# Reshaping a minibinder against an MmcQ/YjbR family protein

The binder covered a mixed surface of strands, loops and short stretches of helix on an MmcQ/YjbR family DNA-binding protein from Amycolatopsis. Aromatic and aliphatic side chains lay there among several arginines and lysines. All structures and binding changes described here were computed, and none was measured in the laboratory.

Target sequence: MAVLDDVRALGTELERSYPVYVRGRLKFRVGQIVYVAFSADETVMEFAFPKEERAALVAGEPEKFRLPAQSDMRFNWVRAVLAALEPAEAREFVVDAWRMVVPQKVSRAYDLAHPGGPG

Starting 90-residue minibinder: SIYERYEEFGFKSPDEALHFLAMFLQELIDDYKENGGKFDFENYGDDPLDPEELKEFIKQLKDDIEYGDISESLKDEYIDIIEELDSLLQ

This is the structural model for those sequences.
Amino acid sequence: MAVLDDVRALGTELERSYPVYVRGRLKFRVGQIVYVAFSADETVMEFAFPKEERAALVAGEPEKFRLPAQSDMRFNWVRAVLAALEPAEAREFVVDAWRMVVPQKVSRAYDLAHPGGPG
Amino acid sequence: SIYERYEEFGFKSPDEALHFLAMFLQELIDDYKENGGKFDFENYGDDPLDPEELKEFIKQLKDDIEYGDISESLKDEYIDIIEELDSLLQ
């Protein structure tokens, strides 16, 4: 069972990543790009995920994943119920979302430093 | 220009760069609407957004879309976001 604190440190520790609060919602950004966002009650994690693969993810594990709001359907974005994830699983989704928004040399350097993943 | 600098920003193509930039622009529009018809430029990262720099960025992005090698379906999909934000900044 994952909670926000299981992933919070990644928002600071991943290279180029920083956390911000926007009207009570925590978000992780690289530059101007949000790659992870949390609901105000901290039960839902939204994160960058290829939209072409999203339907399969949701259909395969509907207890864990949801489609985004209709206004976000055109973006590489998906929702997860944090309590339905394991902490290590949640951390891997955060790192994968971050990989989508940094240069490959940055993500490769992370992979070399963390061969077992984010922990 | 996103056509010339997309790799520097970590994207695999100008199309991918446009996608994530359009997400950012939509977030600004949503924040404006949720904030009583006002932009909160101080709440974007460690440094506030400069409205004049944002206007210049939008102008350059419109040029990239018109004269760049962006697919027609992506132009059609995102141009409404760009035009809406441009109008709100007037």

The binder's second helix supplied much of the starting interface, running from His19 and Phe20, beside the target's Asn76 and Met100, to Asp31 and Glu34, beside the target's Arg23. Its fourth helix lay against the target loop carrying Arg74 and Phe75. Each candidate was made from the baseline, meaning the best design so far, and compared with it. Substitutions always refer to the binder.

## The second and fourth helices and their surroundings

The first candidate combined M23L, F24V and N43L, and its predicted interaction lost strength against the baseline. The binder's Met23 had rested against target Phe75 and Trp77, and Phe24 against target Gln32, while Asn43 had grazed target Tyr21, Val22 and Arg29. The candidate could not be placed reliably on the target, so its contacts were unknown and no single substitution could be blamed.

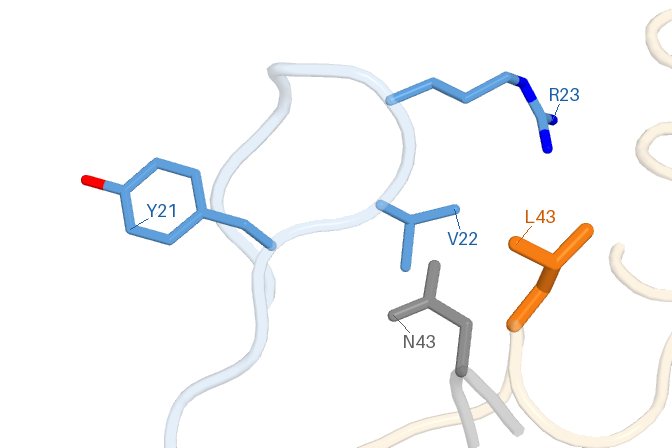
N43L, overlaid on the earlier design's pose near target Tyr21, Val22 and Arg23, with the old side chain gray, the new one orange and target residues blue. Throughout, dashed lines are the polar contacts of just the one model drawn; the description keeps to bonds found in a majority of the models.

According to the structural model, G10K, E27L and D31T together decreased binding. The binder's Glu27 had formed salt bridges with target Lys27 and Arg29, and Asp31 with target Arg23, whereas Gly10 had only brushed target Val102 and Pro103. No dependable complex emerged, but removing acids that faced basic residues was a plausible cost.

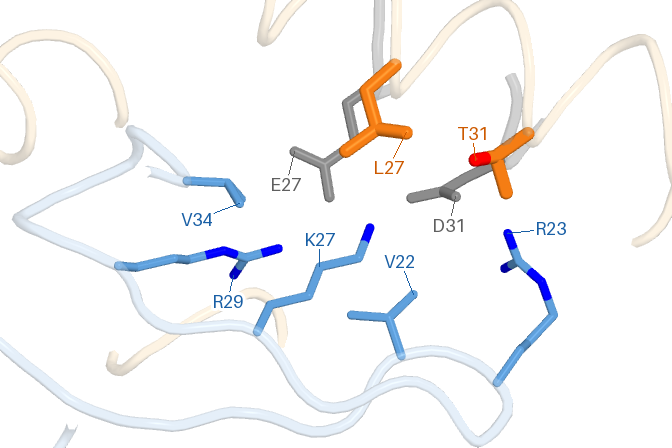
D31T and E27L, overlaid on the earlier pose, with target Val22, Arg23, Lys27, Arg29 and Val34.

For L21P, E77L and D80M, the computed comparison with the baseline came out worse. The binder's Glu77 and Asp80 had paired with target Lys51 and Arg74, respectively, and Leu21 had skimmed target Ile33. The new arrangement was uncertain. Either the missing charges or the proline, which tends to disrupt a helix, could have been responsible.

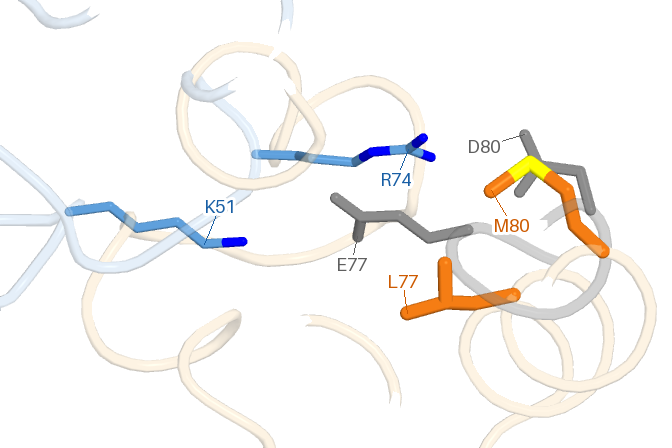
E77L and D80M, overlaid on the earlier pose, with target Lys51 and Arg74.

Once F9K, E27M and E77D were introduced, the modelled interaction weakened, leaving no trustworthy placement. The binder's Phe9 had lightly touched target Val101 and Pro103. Methionine could not reproduce the salt bridges of binder Glu27, and aspartate kept the charge of Glu77 with less reach toward target Lys51.

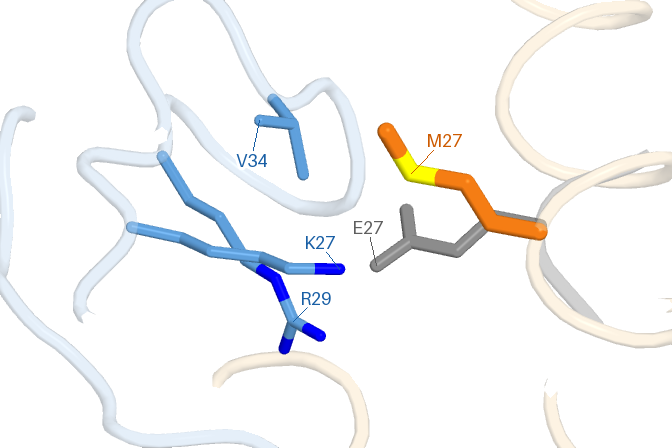
E27M with target Lys27, Arg29 and Val34.

Had A22R, D31W and Y78Q been adopted, the target would have been held more weakly, by prediction. The binder's Ala22 had sat at the edge of target Phe75, Tyr78 had leaned on target Arg74 and Phe75, and Asp31 had paired with target Arg23. A charge pair and a packing ring were removed together, and with the complex unresolved their effects could not be separated.

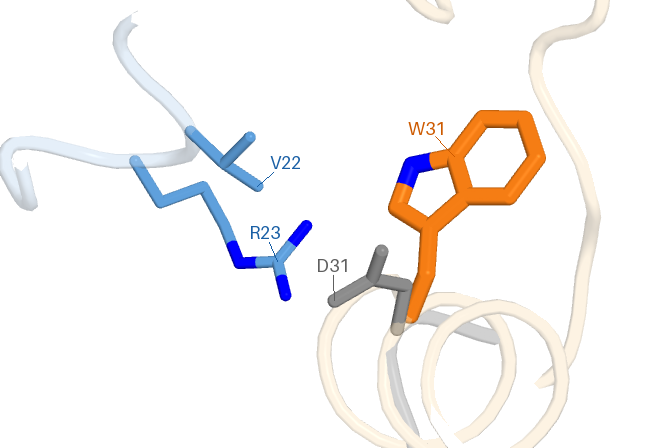
D31W, overlaid on the earlier pose, with target Val22 and Arg23.

Judged against the baseline, G45M conferred diminished predicted binding. Gly45, in a binder loop, had made only glancing contact with target Tyr18 and Arg29. Methionine may have fitted that spot poorly, although no reliable structure was available to show how.

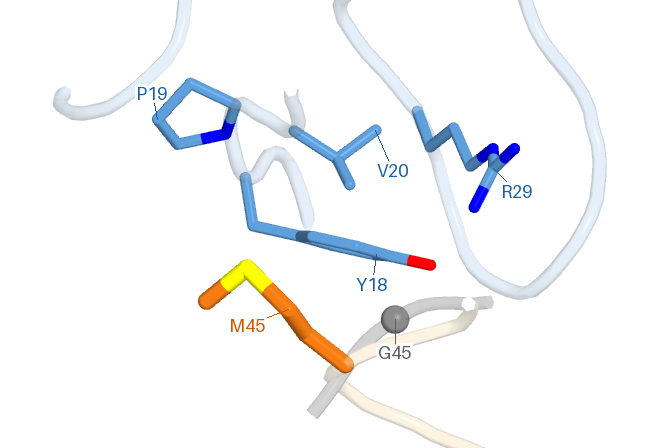
G45M with target Tyr18, Pro19, Val20 and Arg29.

The interaction made by the E8L, L21R and D80K candidate lost strength in the model, and its docking was uncertain. The binder's Glu8 had scarcely reached target Arg16 and Pro103. Likelier sources of trouble were the charge replacing Leu21 near target Ile33 and the reversal of Asp80, which had formed a salt bridge with target Arg74.

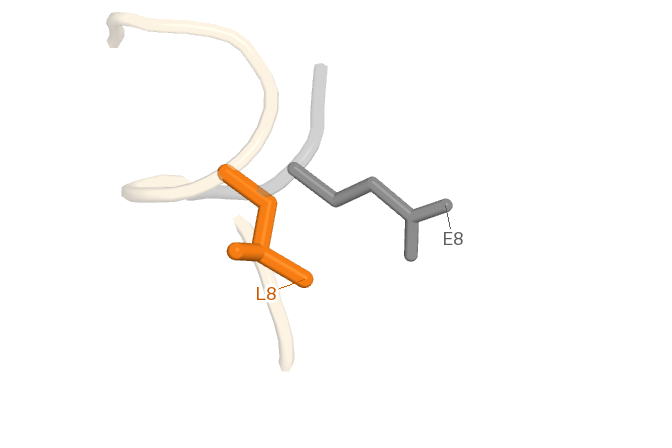
E8L, with no target residue close enough to be drawn.

In the structural model, I81A alone decreased binding. The binder's Ile81 had nestled against target Arg74 and Phe75. Although the candidate's position could not be established, alanine was probably too small to supply that packing.

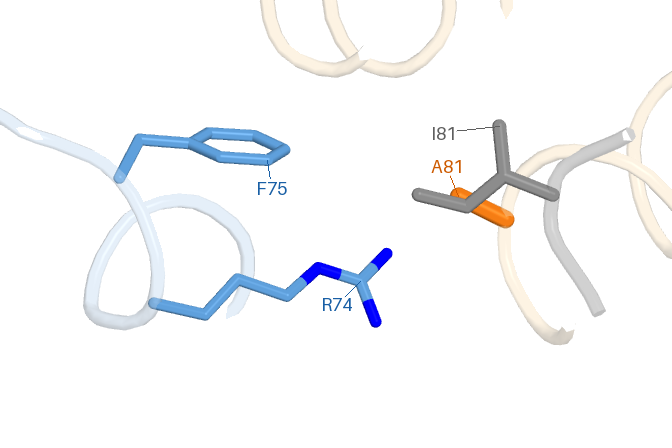
I81A with target Arg74 and Phe75.

Set beside the baseline, F24Q was computed to be worse. The ring of binder Phe24 had lain against target Gln32, and a flexible, polar glutamine may have been a poor replacement for that flat surface. No credible complex was obtained, and the starting design remained the baseline.

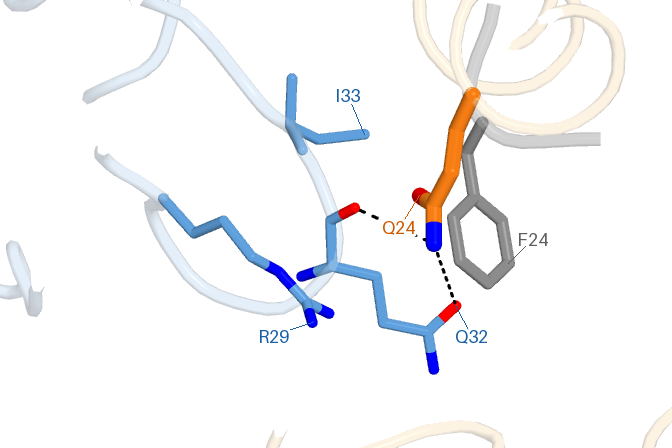
F24Q with target Arg29, Gln32 and Ile33.

## Around the target's Phe75, Asn76 and Trp77

Once H19N was introduced, the predicted interaction strengthened greatly. The binder's His19 had contacted target Phe75 and Asn76, hydrogen bonding to both the backbone and side chain of Asn76. Asn19 kept the packing and bonded to the backbones of target Arg74 and Asn76, suggesting that a compact amide matched this loop better than a ring. Elsewhere, binder Phe11 gained contact with target Val101, and Phe20 with target Asn76. H19N was carried forward.

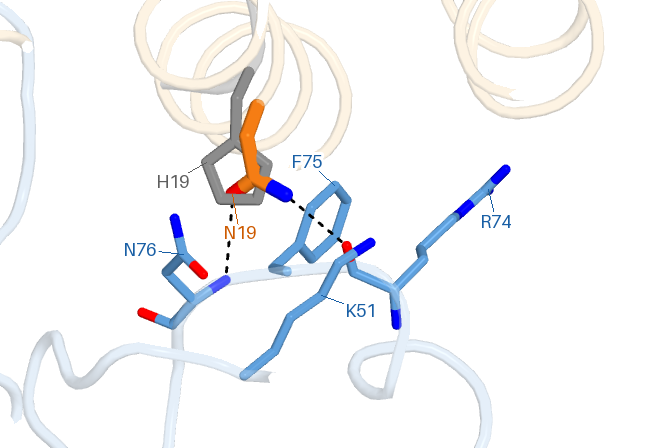
H19N with target Lys51, Arg74, Phe75 and Asn76.

With M23Q added, the target was expected to be held about equally tightly. Like methionine, binder Gln23 lay against target Phe75 and Trp77. The binder's Gln26 gained a hydrogen bond to target Arg74, but Glu77 lost its bonds to target Lys51 and Arg74, and Asn19 its packing against target Asn76. Gains and losses may have balanced, and the baseline stayed as it was.

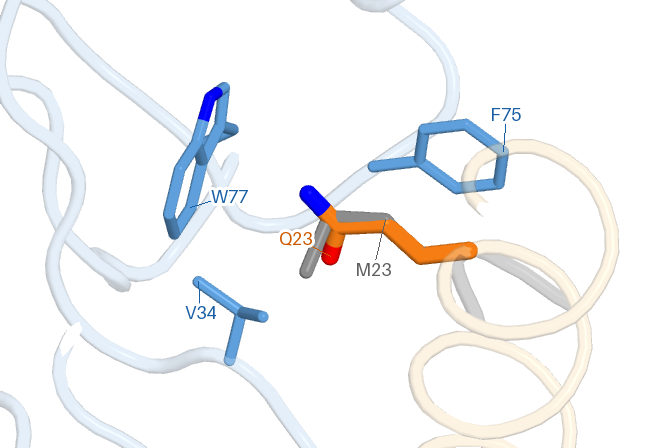
M23Q with target Val34, Phe75 and Trp77.

Judged against the baseline, E16H conferred weaker modelled binding. Both the old and new side chains only grazed target Asn76 and Met100. The binder's Asn19 lost its packing against Asn76, but the contacts otherwise offered little explanation.

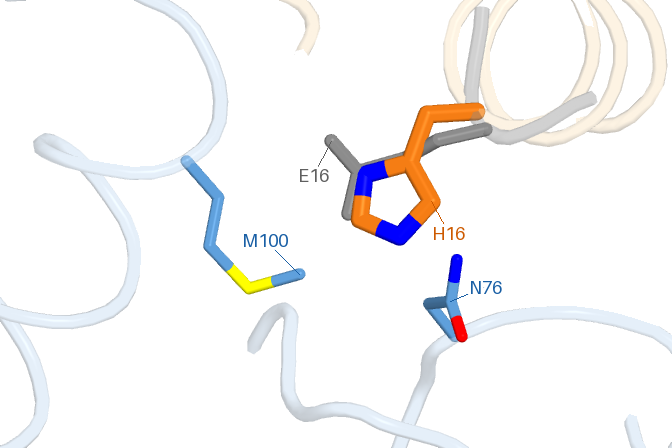
E16H with target Asn76 and Met100.

The candidate with M23L, F24Y and E34A roughly kept the predicted strength of the baseline. The binder's Leu23 still met target Phe75 and Trp77, and Tyr24 still met target Gln32, while Ala34 exchanged a salt bridge with target Arg23 for a hydrogen bond through its own backbone. The binder shifted, gaining contacts from Glu8 to target Arg16 and from Phe9 to target Val30 and Gly31. It lost those from Glu27 and Tyr44 to target Arg29 and from Phe11 to target Val101. This apparently even trade was not kept.

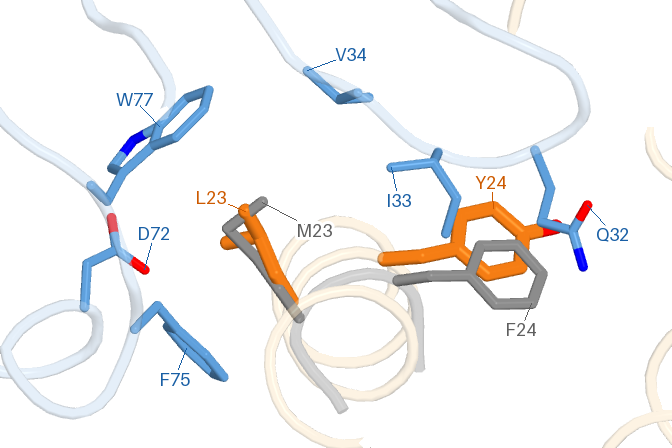
M23L and F24Y with target Gln32, Ile33, Val34, Asp72, Phe75 and Trp77.

According to the structural model, M23E decreased binding sharply. The binder's Glu23 retained the packing against target Phe75 and Trp77 and even hydrogen bonded to Trp77, but Asn19 lost its bonds to the target backbone. Because the similarly shaped glutamine had been tolerated, the likely problem was charge, since a carboxylate is costly to withdraw from water.

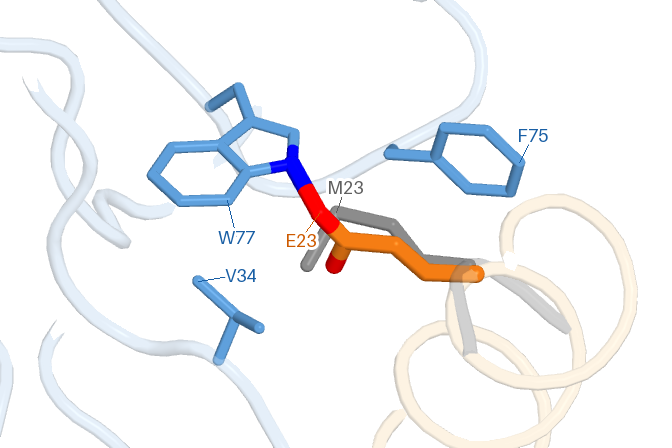
M23E with target Val34, Phe75 and Trp77.

## The hydrophobic patch and the neighboring strands

For F9R, E27K and G45S, the computed result was far worse than the baseline. The binder's Arg9 made a backbone-to-backbone hydrogen bond with target Val102, which Phe9 had only brushed, and Ser45 had no lasting contact. E27K gave up salt bridges to target Lys27 and Arg29 for one to target Asp72, and binder Asp80 lost its pairing with target Arg74. Adding positive charge against a basic surface probably contributed, though no substitution was tested alone.

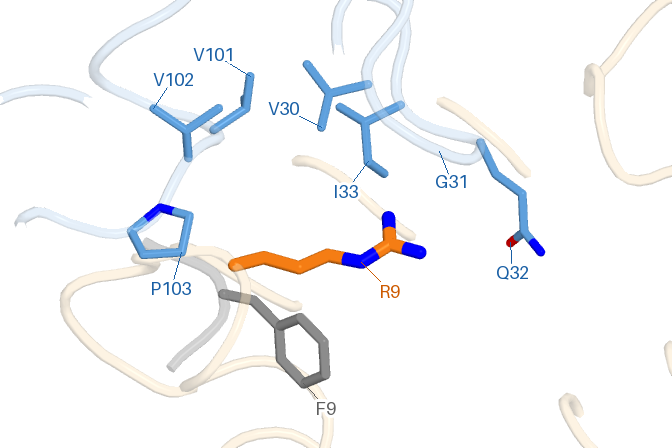
F9R with target Val30 through Ile33 and Val101 through Pro103.

Had F20N been adopted, the predicted hold on the target would have been far weaker. The binder's Phe20 had reached target Ile33, Ala48, Asn76, Met100 and Val101, whereas Asn20 merely skimmed Ile33, Asn76 and Met100. Binder residues Phe11 and Asn19 also lost contacts, and new ones from Leu21, Ala22 and Tyr44 did not compensate. This mostly nonpolar patch seemed to need a large hydrophobic partner.

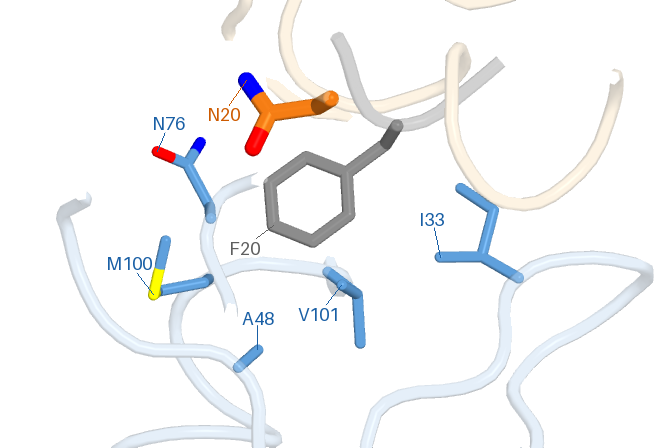
F20N with target Ile33, Ala48, Asn76, Met100 and Val101.

Judged against the baseline, E16I, M23Q and G45E conferred improved predicted binding. The binder's Gln23 kept methionine's aromatic neighbors and added hydrogen bonds to target Trp77 and the backbone of target Val34. Glu45 settled against target Tyr18, which glycine had hardly reached, while Ile16 made no persistent contact. The binder's Glu8 and Phe9 gained contacts, and Asn19 and Tyr78 lost some packing.

M23Q alone had changed little, so the gain presumably depended on one or both of its companions, or on the combination. All three joined H19N in the baseline.

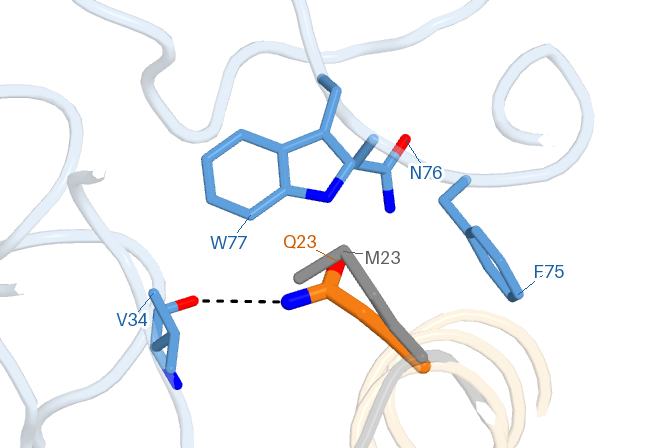
M23Q with target Val34, Phe75, Asn76 and Trp77.

## The fourth helix and the target's Gln32 and Ile33

Once L74D was introduced, the modelled interaction strengthened. Neither leucine nor aspartate at this position in the binder's fourth helix touched the target consistently. Elsewhere, binder Phe11 gained packing against target Ile33 and Leu49 against target Gln32, while the recent contacts of Glu8 and Phe9 disappeared. The effect was apparently indirect, perhaps through the binder's seating or overall charge, and the contacts did not settle its cause. L74D was kept.

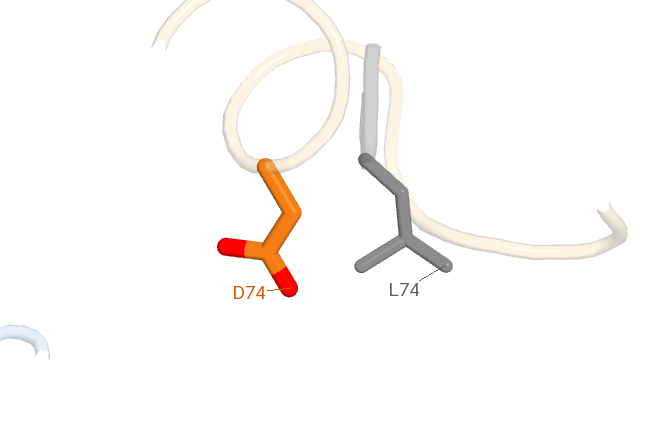
L74D, with no target residue close enough to be drawn.

The interaction made by the F24I candidate lost much of its predicted strength. The binder's Ile24 touched target Ile33 as well as Gln32, the partner of Phe24, and binder Phe9, Gln23 and Asp47 gained contacts too. However, Phe11 lost its packing against target Ile33 and Val101, and Asn43 its bond to the backbone of target Tyr21. A branched side chain may have supported the surrounding interface less well than a flat ring, and F24I was dropped.

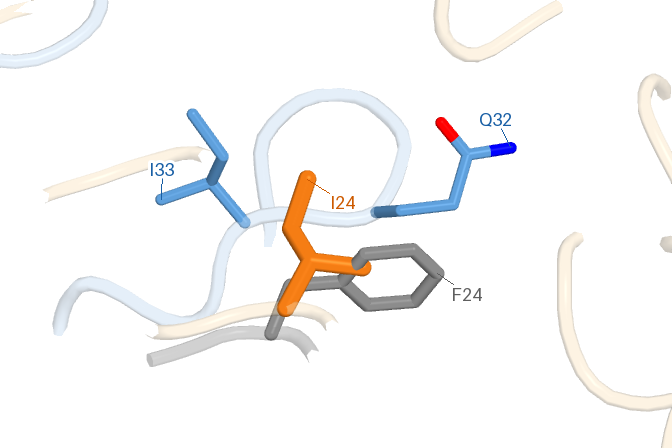
F24I with target Gln32 and Ile33.

## The interface as a whole

The best design carried E16I, H19N, M23Q, G45E and L74D. It was predicted to bind far better than the starting design, with a confidently modelled interface.

Final sequence: SIYERYEEFGFKSPDIALNFLAQFLQELIDDYKENGGKFDFENYEDDPLDPEELKEFIKQLKDDIEYGDISESDKDEYIDIIEELDSLLQ

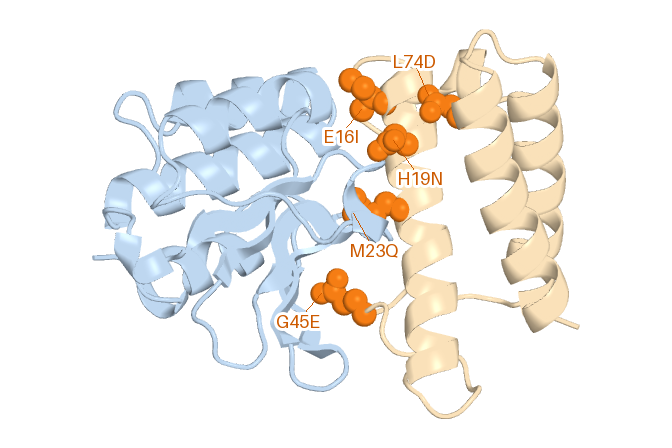
The whole final complex, with the target pale blue, the binder pale orange and side chains that differ from the start shown as orange spheres.

The predictions favored an interface built on the binder's second helix. Position 19 did best with a small amide bonding to the backbone of target Arg74 and Asn76, and position 20 with a large hydrophobic ring against target Ile33, Ala48, Met100 and Val101. Position 23 accepted uncharged side chains beside target Phe75, with glutamine also able to reach the backbone of target Val34. Position 24 favored an aromatic ring against target Gln32: tyrosine was tolerated in a combination, whereas glutamine and isoleucine each lowered predicted binding.

Around that center, the favored design kept acids at binder positions 27, 31 and 34, facing target Lys27 and Arg23. These were only altered in combinations, and one candidate lacking Glu34 held level. Further packing came from binder Ile81 and Gln26 on target Phe75, Phe11 on the hydrophobic patch, Tyr44 and Leu49 on target Gln32, and Glu45 on target Tyr18. Asp74 of the binder helped without a steady contact of its own.

The predictions disfavored a small polar residue at binder position 20, a negative charge at 23, loss of the ring at 24, alanine at 81, histidine at 16 and methionine at 45, as well as combinations that turned interface acids into lysines opposite this basic surface.